Reading the interface of a minibinder against a PadR regulator

A tyrosine stands out from a helix of the target, a PadR family transcriptional regulator from Pseudoflavonifractor, beside a hydrophobic patch and arginine-rich strands. The structures and binding effects described here, however believable, are computed and have not been measured.

Target, possibly one domain of the protein: MSEELVKSTGKKKTSTSPEGLEENLKKGITELLVLFLLREKEMYINEMTETLAERSGGRLNVSFPYAIIYRLLDAHFIELGDKRMAPDGRRRQYYRTTEKGNVYLNDLLVVLDRFMGGVYQILDWKAGETHAQSLPSKMAVSEEGEEISGLLPVRT

Starting binder, 86 residues: DEEDDEEIRELLSEIAELYDEIKDEYKFVKFLAERIAKSKAKGGDEEDNEDDIEQIRNITKEIIKDVRKMIKAIEELIKILKKKQQ

Modelled complex:
């Protein structure tokens, strides 16, 4: 869809750009999402990256760094599971969360919930409603706003 | 001027973040390599090492990408510093 919006250009590092904001948001959330996926089921590394891309509609397909997996291992939030045959016909190392990792994930989810609640309240958006999709070339809506919630599309 | 100073700080921060990323990527490579060596010393199944070897290759590709980003950031930093000499 619009996953290529984060393609590298000659101007990706300024702190005042849409691309910079997206990069910072991805850095802040990827650890939580990896833990969440691994709590749902054991996965091998390529499966984690594919699942993030697929379930995000392609929005996270460029931001999965191996460094995060190592940090989670080193901190004992995840651990090695069995090596077993994956659906692609190859034996692969599976990973899973630990009890320590599950506790940490719960803490992260509380933080995220509070943060997003605050953001939604300031923006006058209602959680669980669509505020943006594929944005058209313009967003011609005033800020005095929809009476109930920010029913306006989310801008990127 | 202040705009250049802000840009310098942003570039230095980016370079530091890339350094930390590369460091952890290397540590993962080292972890996997040590697993392979330990497995071979105990007569482990060579098929079990194939996934570790593949992941070492993939992590190495990420290290190369990160190094290229770091070089680009350093080149930009040098351009700004040369401009300030004038």
């Amino acid at each position: 869809m619009s996953e290529e919006l984060v393609k590298s250009t000659g101007k990706k590092k300024t702190s005042t750009s849409p691309e910079g904001l997206e990069e910072n948001l991805k850095k802040g959330i990827t650890e939580l999402l990896v833990l969440f996926l691994l709590r749902e089921k054991e996965m091998y590394i390529n499966e984690m990256t594919e699942t993030l891309a697929e379930r995000s509609g392609g929005r996270l397909n460029v931001s999965f760094p191996y460094a995060i997996i190592y940090r989670l291992l080193d901190a004992h939030f995840i651990e090695l599971g069995d090596k077993r045959m994956a659906p692609d016909g190859r034996r692969r190392q599976y990973y899973r969360t630990t009890e320590k990792g599950n506790v940490y994930l719960n803490d992260l989810l509380v933080v995220l919930d509070r943060f997003m609640g605050g953001v939604y309240q300031i923006l006058d958006w209602k959680a669980g409603e669509t505020h943006a999709q594929s944005l058209p070339s313009k967003m011609a809506v005033s800020e005095e706003g929809e009476e109930i919630s920010g029913l306006l599309p989310v801008r990127t | 001027d202040e705009e250049d100073d802000e840009e310098i700080r942003e570039l230095l921060s980016e370079i530091a973040e890339l350094y930390d990323e590369i460091k952890d990527e290397y540590k993962f490579v080292k972890f996997l390599a040590e697993r392979i060596a330990k497995s071979k010393a105990k007569g482990g199944d060579e098929e079990d090492n194939e996934d570790d070897i593949e992941q070492i290759r993939n992590i190495t590709k990420e290290i190369i990408k990160d190094v290229r980003k770091m070089i680009k950031a350093i080149e930009e930093l040098i351009k700004i510093l040369k401009k300030k000499q004038q």

The binder's first helix sets its F28 against target I45, Y66, I69, Y70 and L73, while its second helix reaches the strands. Each variant is built on and compared with the incumbent, the best design so far. Below, "position" always refers to the binder, and residues written like Y66 are the target's unless marked otherwise.

Problem. What follows from E to R at position 47, D to K at 52, N to D at 58 and K to E at 69? Position 52 pairs with K83, and 58 rests on Y66.

Solution. The variant is a poorer predicted binder. The pose shifts and position 58 only grazes Y66. The new lysine faces K83, so repulsion may contribute.

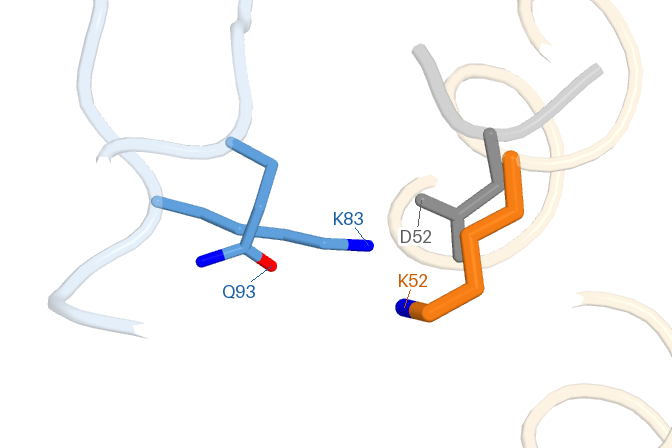
D to K at position 52 with target K83 and Q93, showing the old side chain in gray, the new in orange and target residues in blue. The close-ups each come from a single predicted structure, whose polar contacts are dashed; the text counts only contacts that most of the models share.

Problem. How do D to E at position 20, E to N at 47, E to L at 62 and E to D at 76 fare? Only 62 has a steady contact, with Y66.

Solution. They are predicted to be tolerated. The leucine hardly reaches Y66, but position 58 hydrogen-bonds to it and 76 pairs with K11, perhaps compensating.

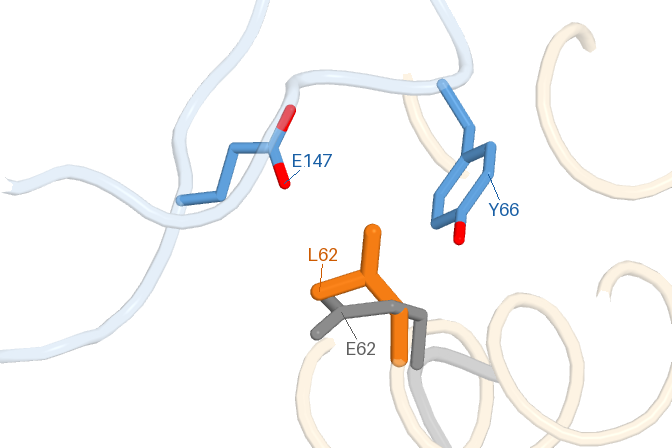
E to L at position 62, with target Y66 and E147.

Problem. What about Y to L at position 19, E to D at 21, N to T at 49 and I to T at 59? Position 21 meets A67 and R71, 49 brushes K83, and 59 touches Y66.

Solution. Predicted binding is about unchanged. The aspartate leaves A67 but still pairs with R71, and threonine 59 of the binder still meets Y66, so shorter side chains seem sufficient.

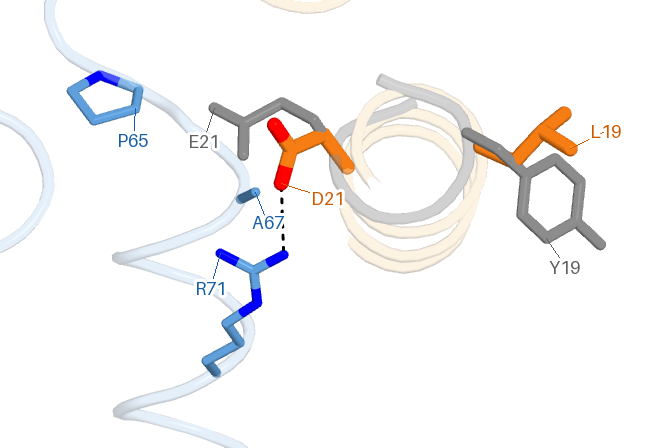
E to D at position 21 and Y to L at 19, with target P65, A67 and R71.

Problem. What comes of K to F at position 27 and I to F at 59, which lie against Y70 and Y66 respectively?

Solution. A predicted loss. Both keep their partners and 59 adds I69, but the binder's F28 loses Y66. The extra rings may crowd it.

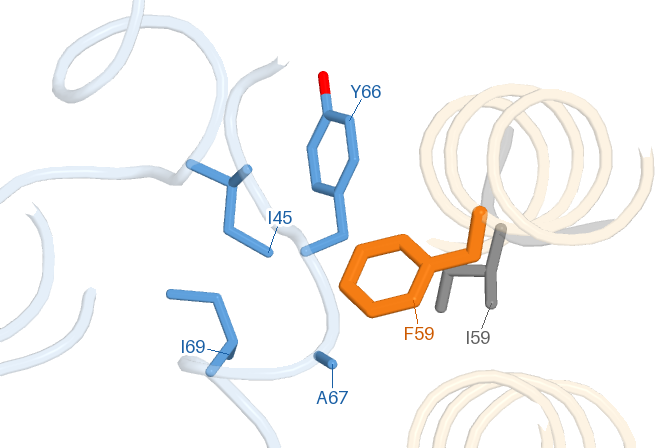
I to F at position 59, with target I45, Y66, A67 and I69.

Problem. How does the complex take E to Q at position 10, K to S at 27, E to Y at 47 and D to G at 51? Position 10 hydrogen-bonds to S15 and 27 touches Y70. Position 51 packs and pairs with R92 and hydrogen-bonds to the Q93 backbone.

Solution. The set is predicted to be severely damaging. Glycine makes none of those contacts, the pose moves, and position 54 also loses R92. Removing the aspartate is a plausible cause, though not isolated.

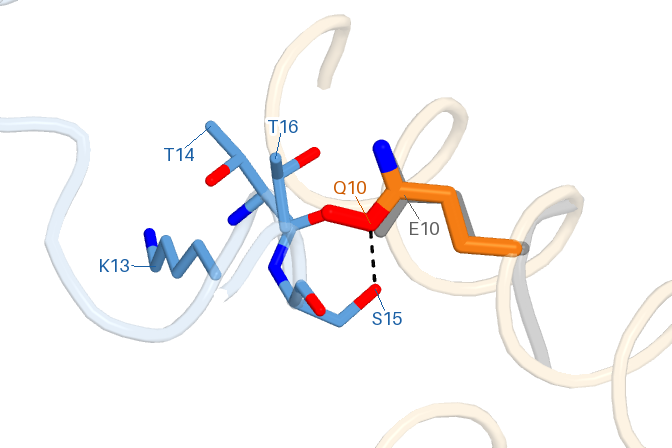
E to Q at position 10, with target K13, T14, S15 and T16.

Problem. What happens with D to S at position 51, which holds R92 and Q93, and K to D at 69, which has no steady partner?

Solution. These are predicted to destabilize the complex. Serine hydrogen-bonds to the R91 backbone instead, the pose shifts, and both salt bridges to R92 vanish. A small neutral group apparently cannot replace the carboxylate.

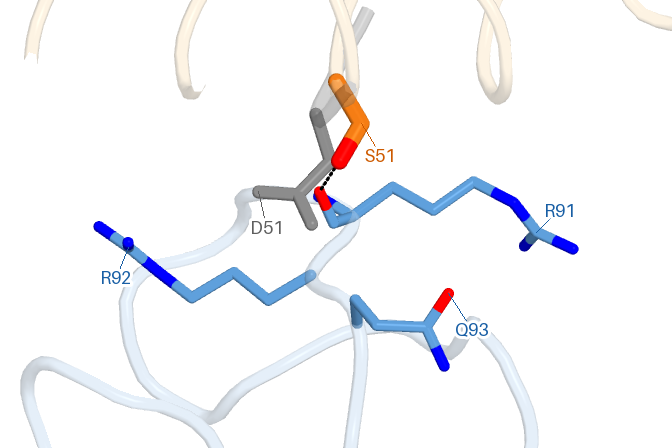
D to S at position 51, with target R91, R92 and Q93.

Problem. What results from R to L at position 35 and D to S at 52? The arginine touches L80, hydrogen-bonds to Q93 and sits near K83, the aspartate's salt-bridge partner.

Solution. The pair is predicted to be advantageous and enters the incumbent. Leucine keeps L80, serine has no steady contact, and the binder's F31 gains L73. Relieving repulsion near K83 may outweigh the lost polar bonds.

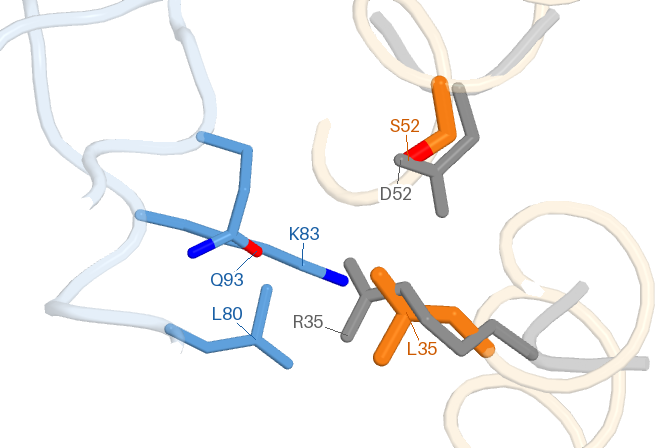
R to L at position 35 and D to S at 52, with target L80, K83 and Q93.

Problem. What of E to Y at position 7, D to E at 24, L to Y at 35 and D to Y at 48? Position 24 lies against A67, Y70 and R71, pairing with the last. Position 35 touches L80, while 48 makes a backbone hydrogen bond with K83 and pairs with R91.

Solution. The predicted loss is large. The tyrosines add contacts with K12, K83 and Q93, but the salt bridges at 24 and 48 disappear, and 24 leaves Y70. Those losses probably dominate.

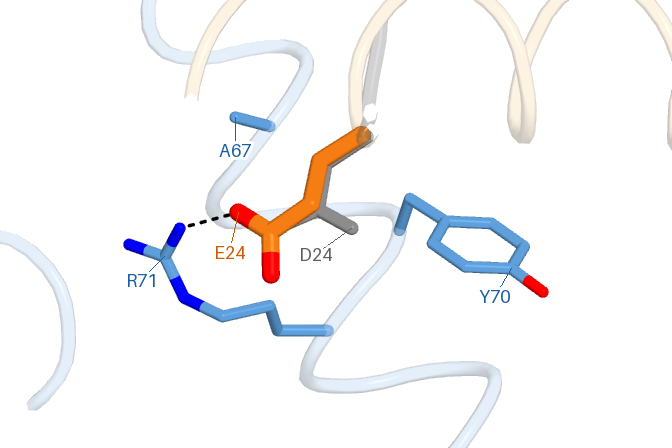
D to E at position 24, with target A67, Y70 and R71.

Problem. How do F to Y at position 31 and D to F at 48 compare? The first spans Y70, L73 and L80, and the second engages K83 and R91.

Solution. They give a poorer predicted binder. Tyrosine retains only L73, its hydroxyl perhaps unsuited to the hydrophobic patch. Phenylalanine lies on K83 and Q93 but cannot pair with R91.

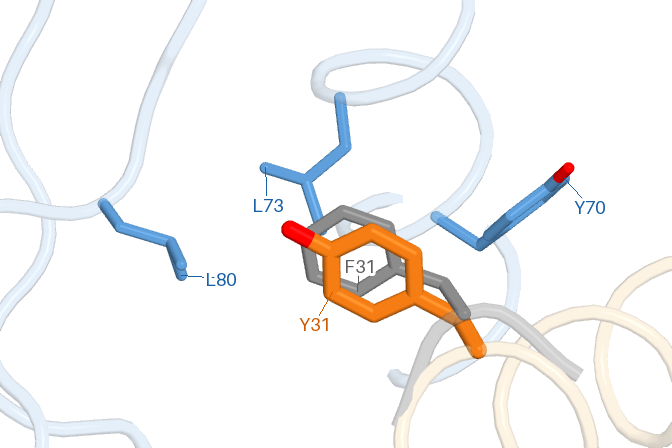
F to Y at position 31, with target Y70, L73 and L80.

Problem. What follows D to N at position 51, the partner of R92 and Q93, with E to L at 62, beside Y66?

Solution. The predicted damage is severe, and no reliable binding arrangement emerges. Since leucine at 62 was tolerated earlier, suspicion falls on the charge lost at 51.

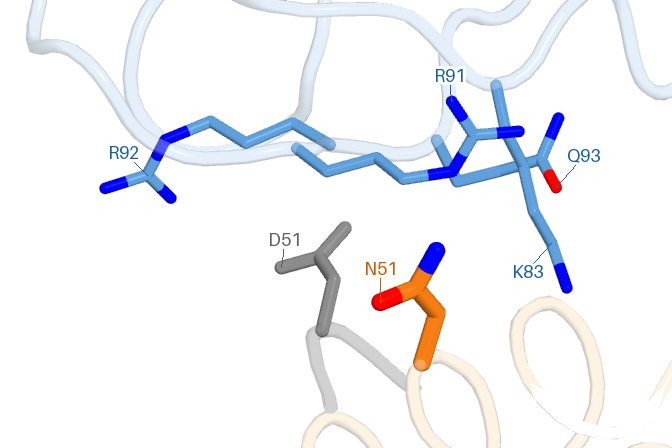
D to N at position 51, with target K83, R91, R92 and Q93.

Problem. What about D to N at position 24, L to E at 35, E to K at 62 and K to Q at 72? The first meets A67, Y70 and R71, and the next two touch L80 and Y66 respectively.

Solution. Predicted binding hardly moves. All that packing survives, although 24 no longer pairs with R71, nor 54 with R92. Shape may matter more than charge at 24.

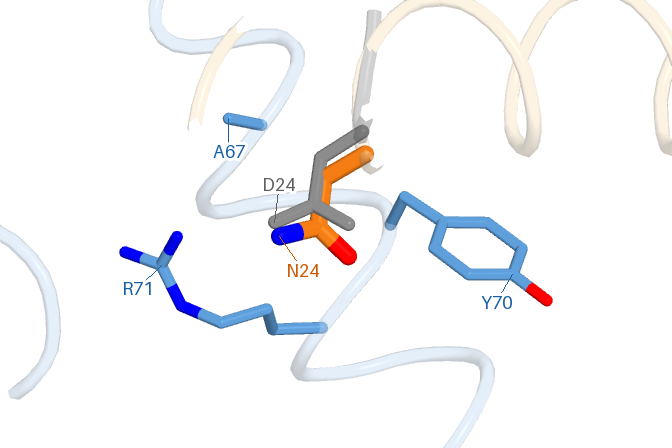
D to N at position 24, with target A67, Y70 and R71.

Problem. What is the effect of I to T at position 59, against Y66, and L to K at 81, which lacks a steady contact?

Solution. The pair is predicted to be tolerated. Threonine, branched like isoleucine, again maintains the Y66 contact.

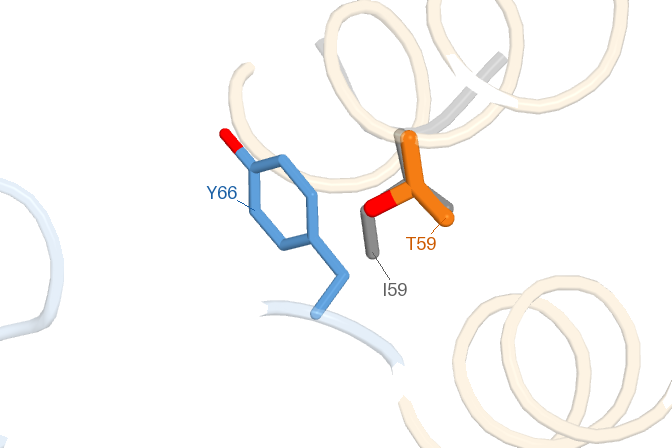
I to T at position 59, with target Y66.

Problem. What comes of E to Q at position 14 and E to D at 21 and 62, with D to E at 24? Position 14 brushes K12, 21 touches A67, 62 touches Y66, and 24 meets A67, Y70 and R71.

Solution. The combination is predicted to be damaging. Position 21 barely reaches the target, and glutamate at 24 again loses Y70 and the R71 salt bridge, suggesting it is too long.

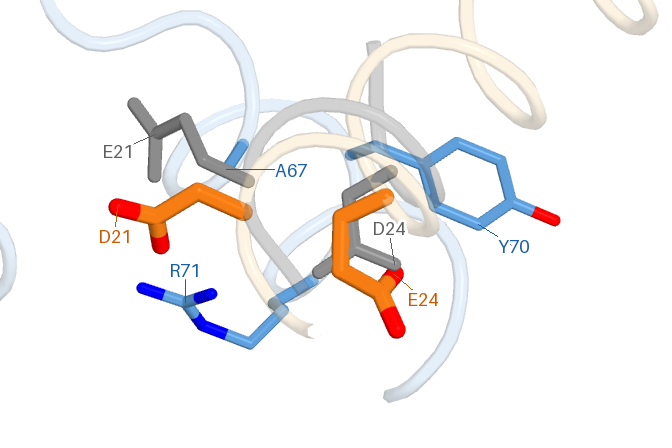
D to E at position 24 and E to D at 21, with target A67, Y70 and R71.

Problem. How do E to H at position 47, which skims R91, and E to A at 76, without a steady partner, fare?

Solution. Their predicted effect is neutral. Histidine also skims R91 and alanine finds no partner, so little is exchanged.

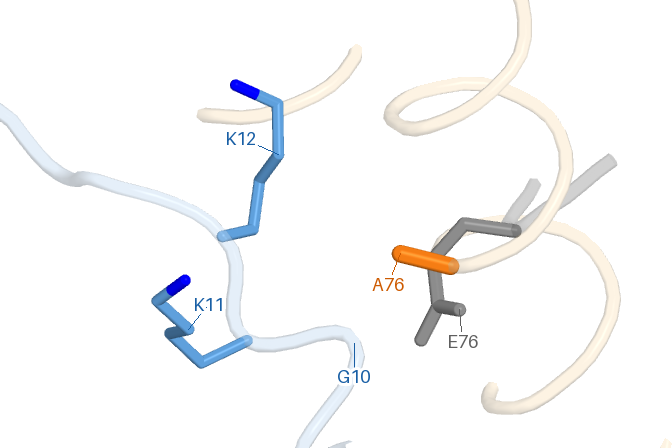
E to A at position 76, with target G10, K11 and K12.

Problem. What results from E to D at position 21, E to Y at 50, Q to N at 55 and E to S at 62? Position 21 touches A67, 50 has no steady contact, 55 meets I45 and N46, and 62 touches Y66.

Solution. This is a predicted gain, and all four replacements carry forward. The aspartate pairs with R71, while 55 and 62 keep I45 and Y66. Tyrosine lies against R90, a natural partner for an aromatic ring, and the binder's E47 takes over the R90 salt bridge from position 54. The credit cannot be divided.

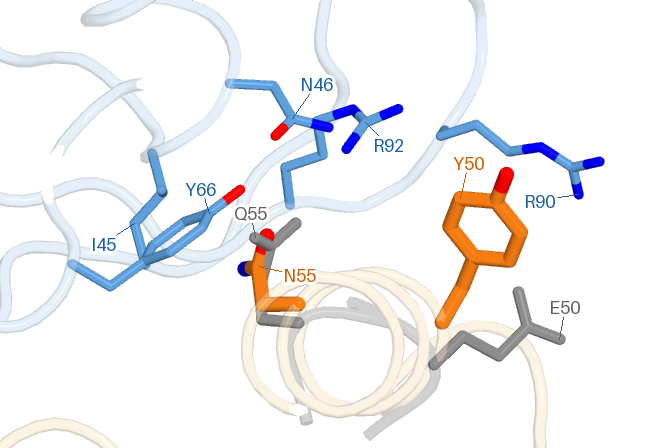
Q to N at position 55 and E to Y at 50, with target I45, N46, Y66, R90 and R92.

Problem. What happens with N to L at position 55, against I45, and K to L at 65, which grazes S63?

Solution. The predicted result is much the same. The leucines meet I45 and F64, possibly offsetting the loss of L73 by position 31 and N46 by 54.

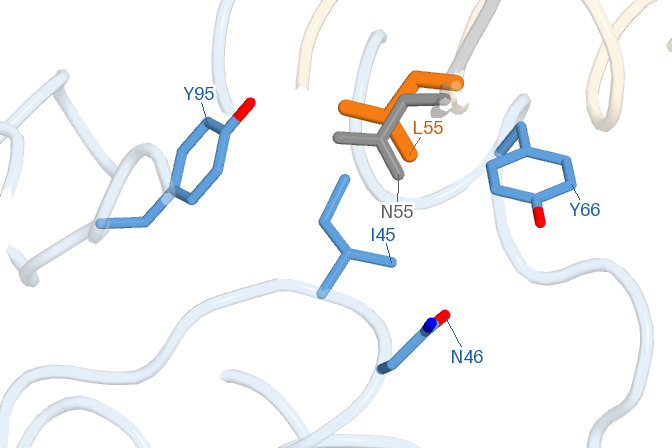
N to L at position 55, with target I45, N46, Y66 and Y95.

Problem. What of E to Q at position 10, D to G at 48, D to Y at 51 and E to M at 54? Position 48 engages K83 and R91, 51 holds R92 and Q93, and 54 bonds to N46 and R92.

Solution. They are predicted to destabilize the complex greatly. The pose shifts, tyrosine turns to R90, and 48 and 54 lose their hold. Stripping acids from this basic surface is the likely reason.

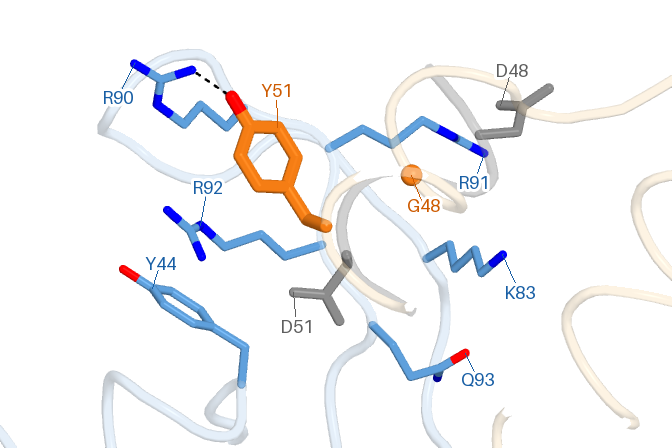
D to Y at position 51 and D to G at 48, with target Y44, K83, R90, R91, R92 and Q93.

The best design is the incumbent carrying the replacements at 35 and 52 plus those at 21, 50, 55 and 62. It is a better predicted binder than the start, with a confidently modelled interface.

Final binder: DEEDDEEIRELLSEIAELYDDIKDEYKFVKFLAELIAKSKAKGGDEEDNYDSIENIRNITKSIIKDVRKMIKAIEELIKILKKKQQ

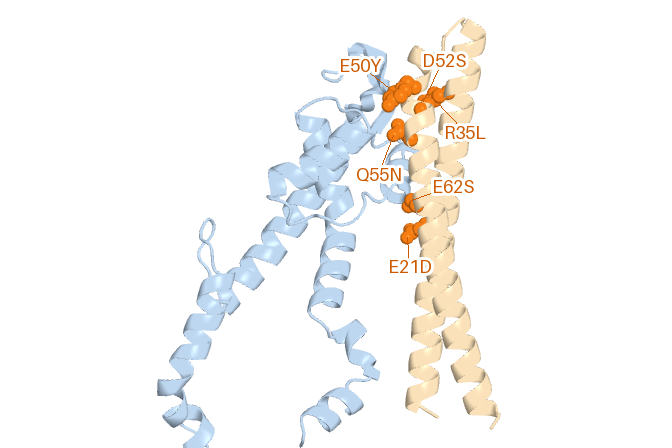
The final complex, with the target pale blue, the binder pale orange and side chains differing from the start as orange spheres.

The predictions favor acids facing the target's arginine-rich strands, above all aspartate at position 51 for R92 and Q93, supported by acids at 47, 48 and 54 and a tyrosine at 50. On the hydrophobic patch they favor phenylalanine at 31 beside the untested one at 28, with leucine at 35 against L80. Short side chains suit the target's helix: aspartate at 21, aspartate or asparagine at 24, and isoleucine or threonine at 59, while 62 is permissive. Although the replacements came in groups, the predictions argue against positive charge near K83, glutamate at 24, aromatics at 48, added rings at 27 and 59 together, and any loss of the carboxylate at 51.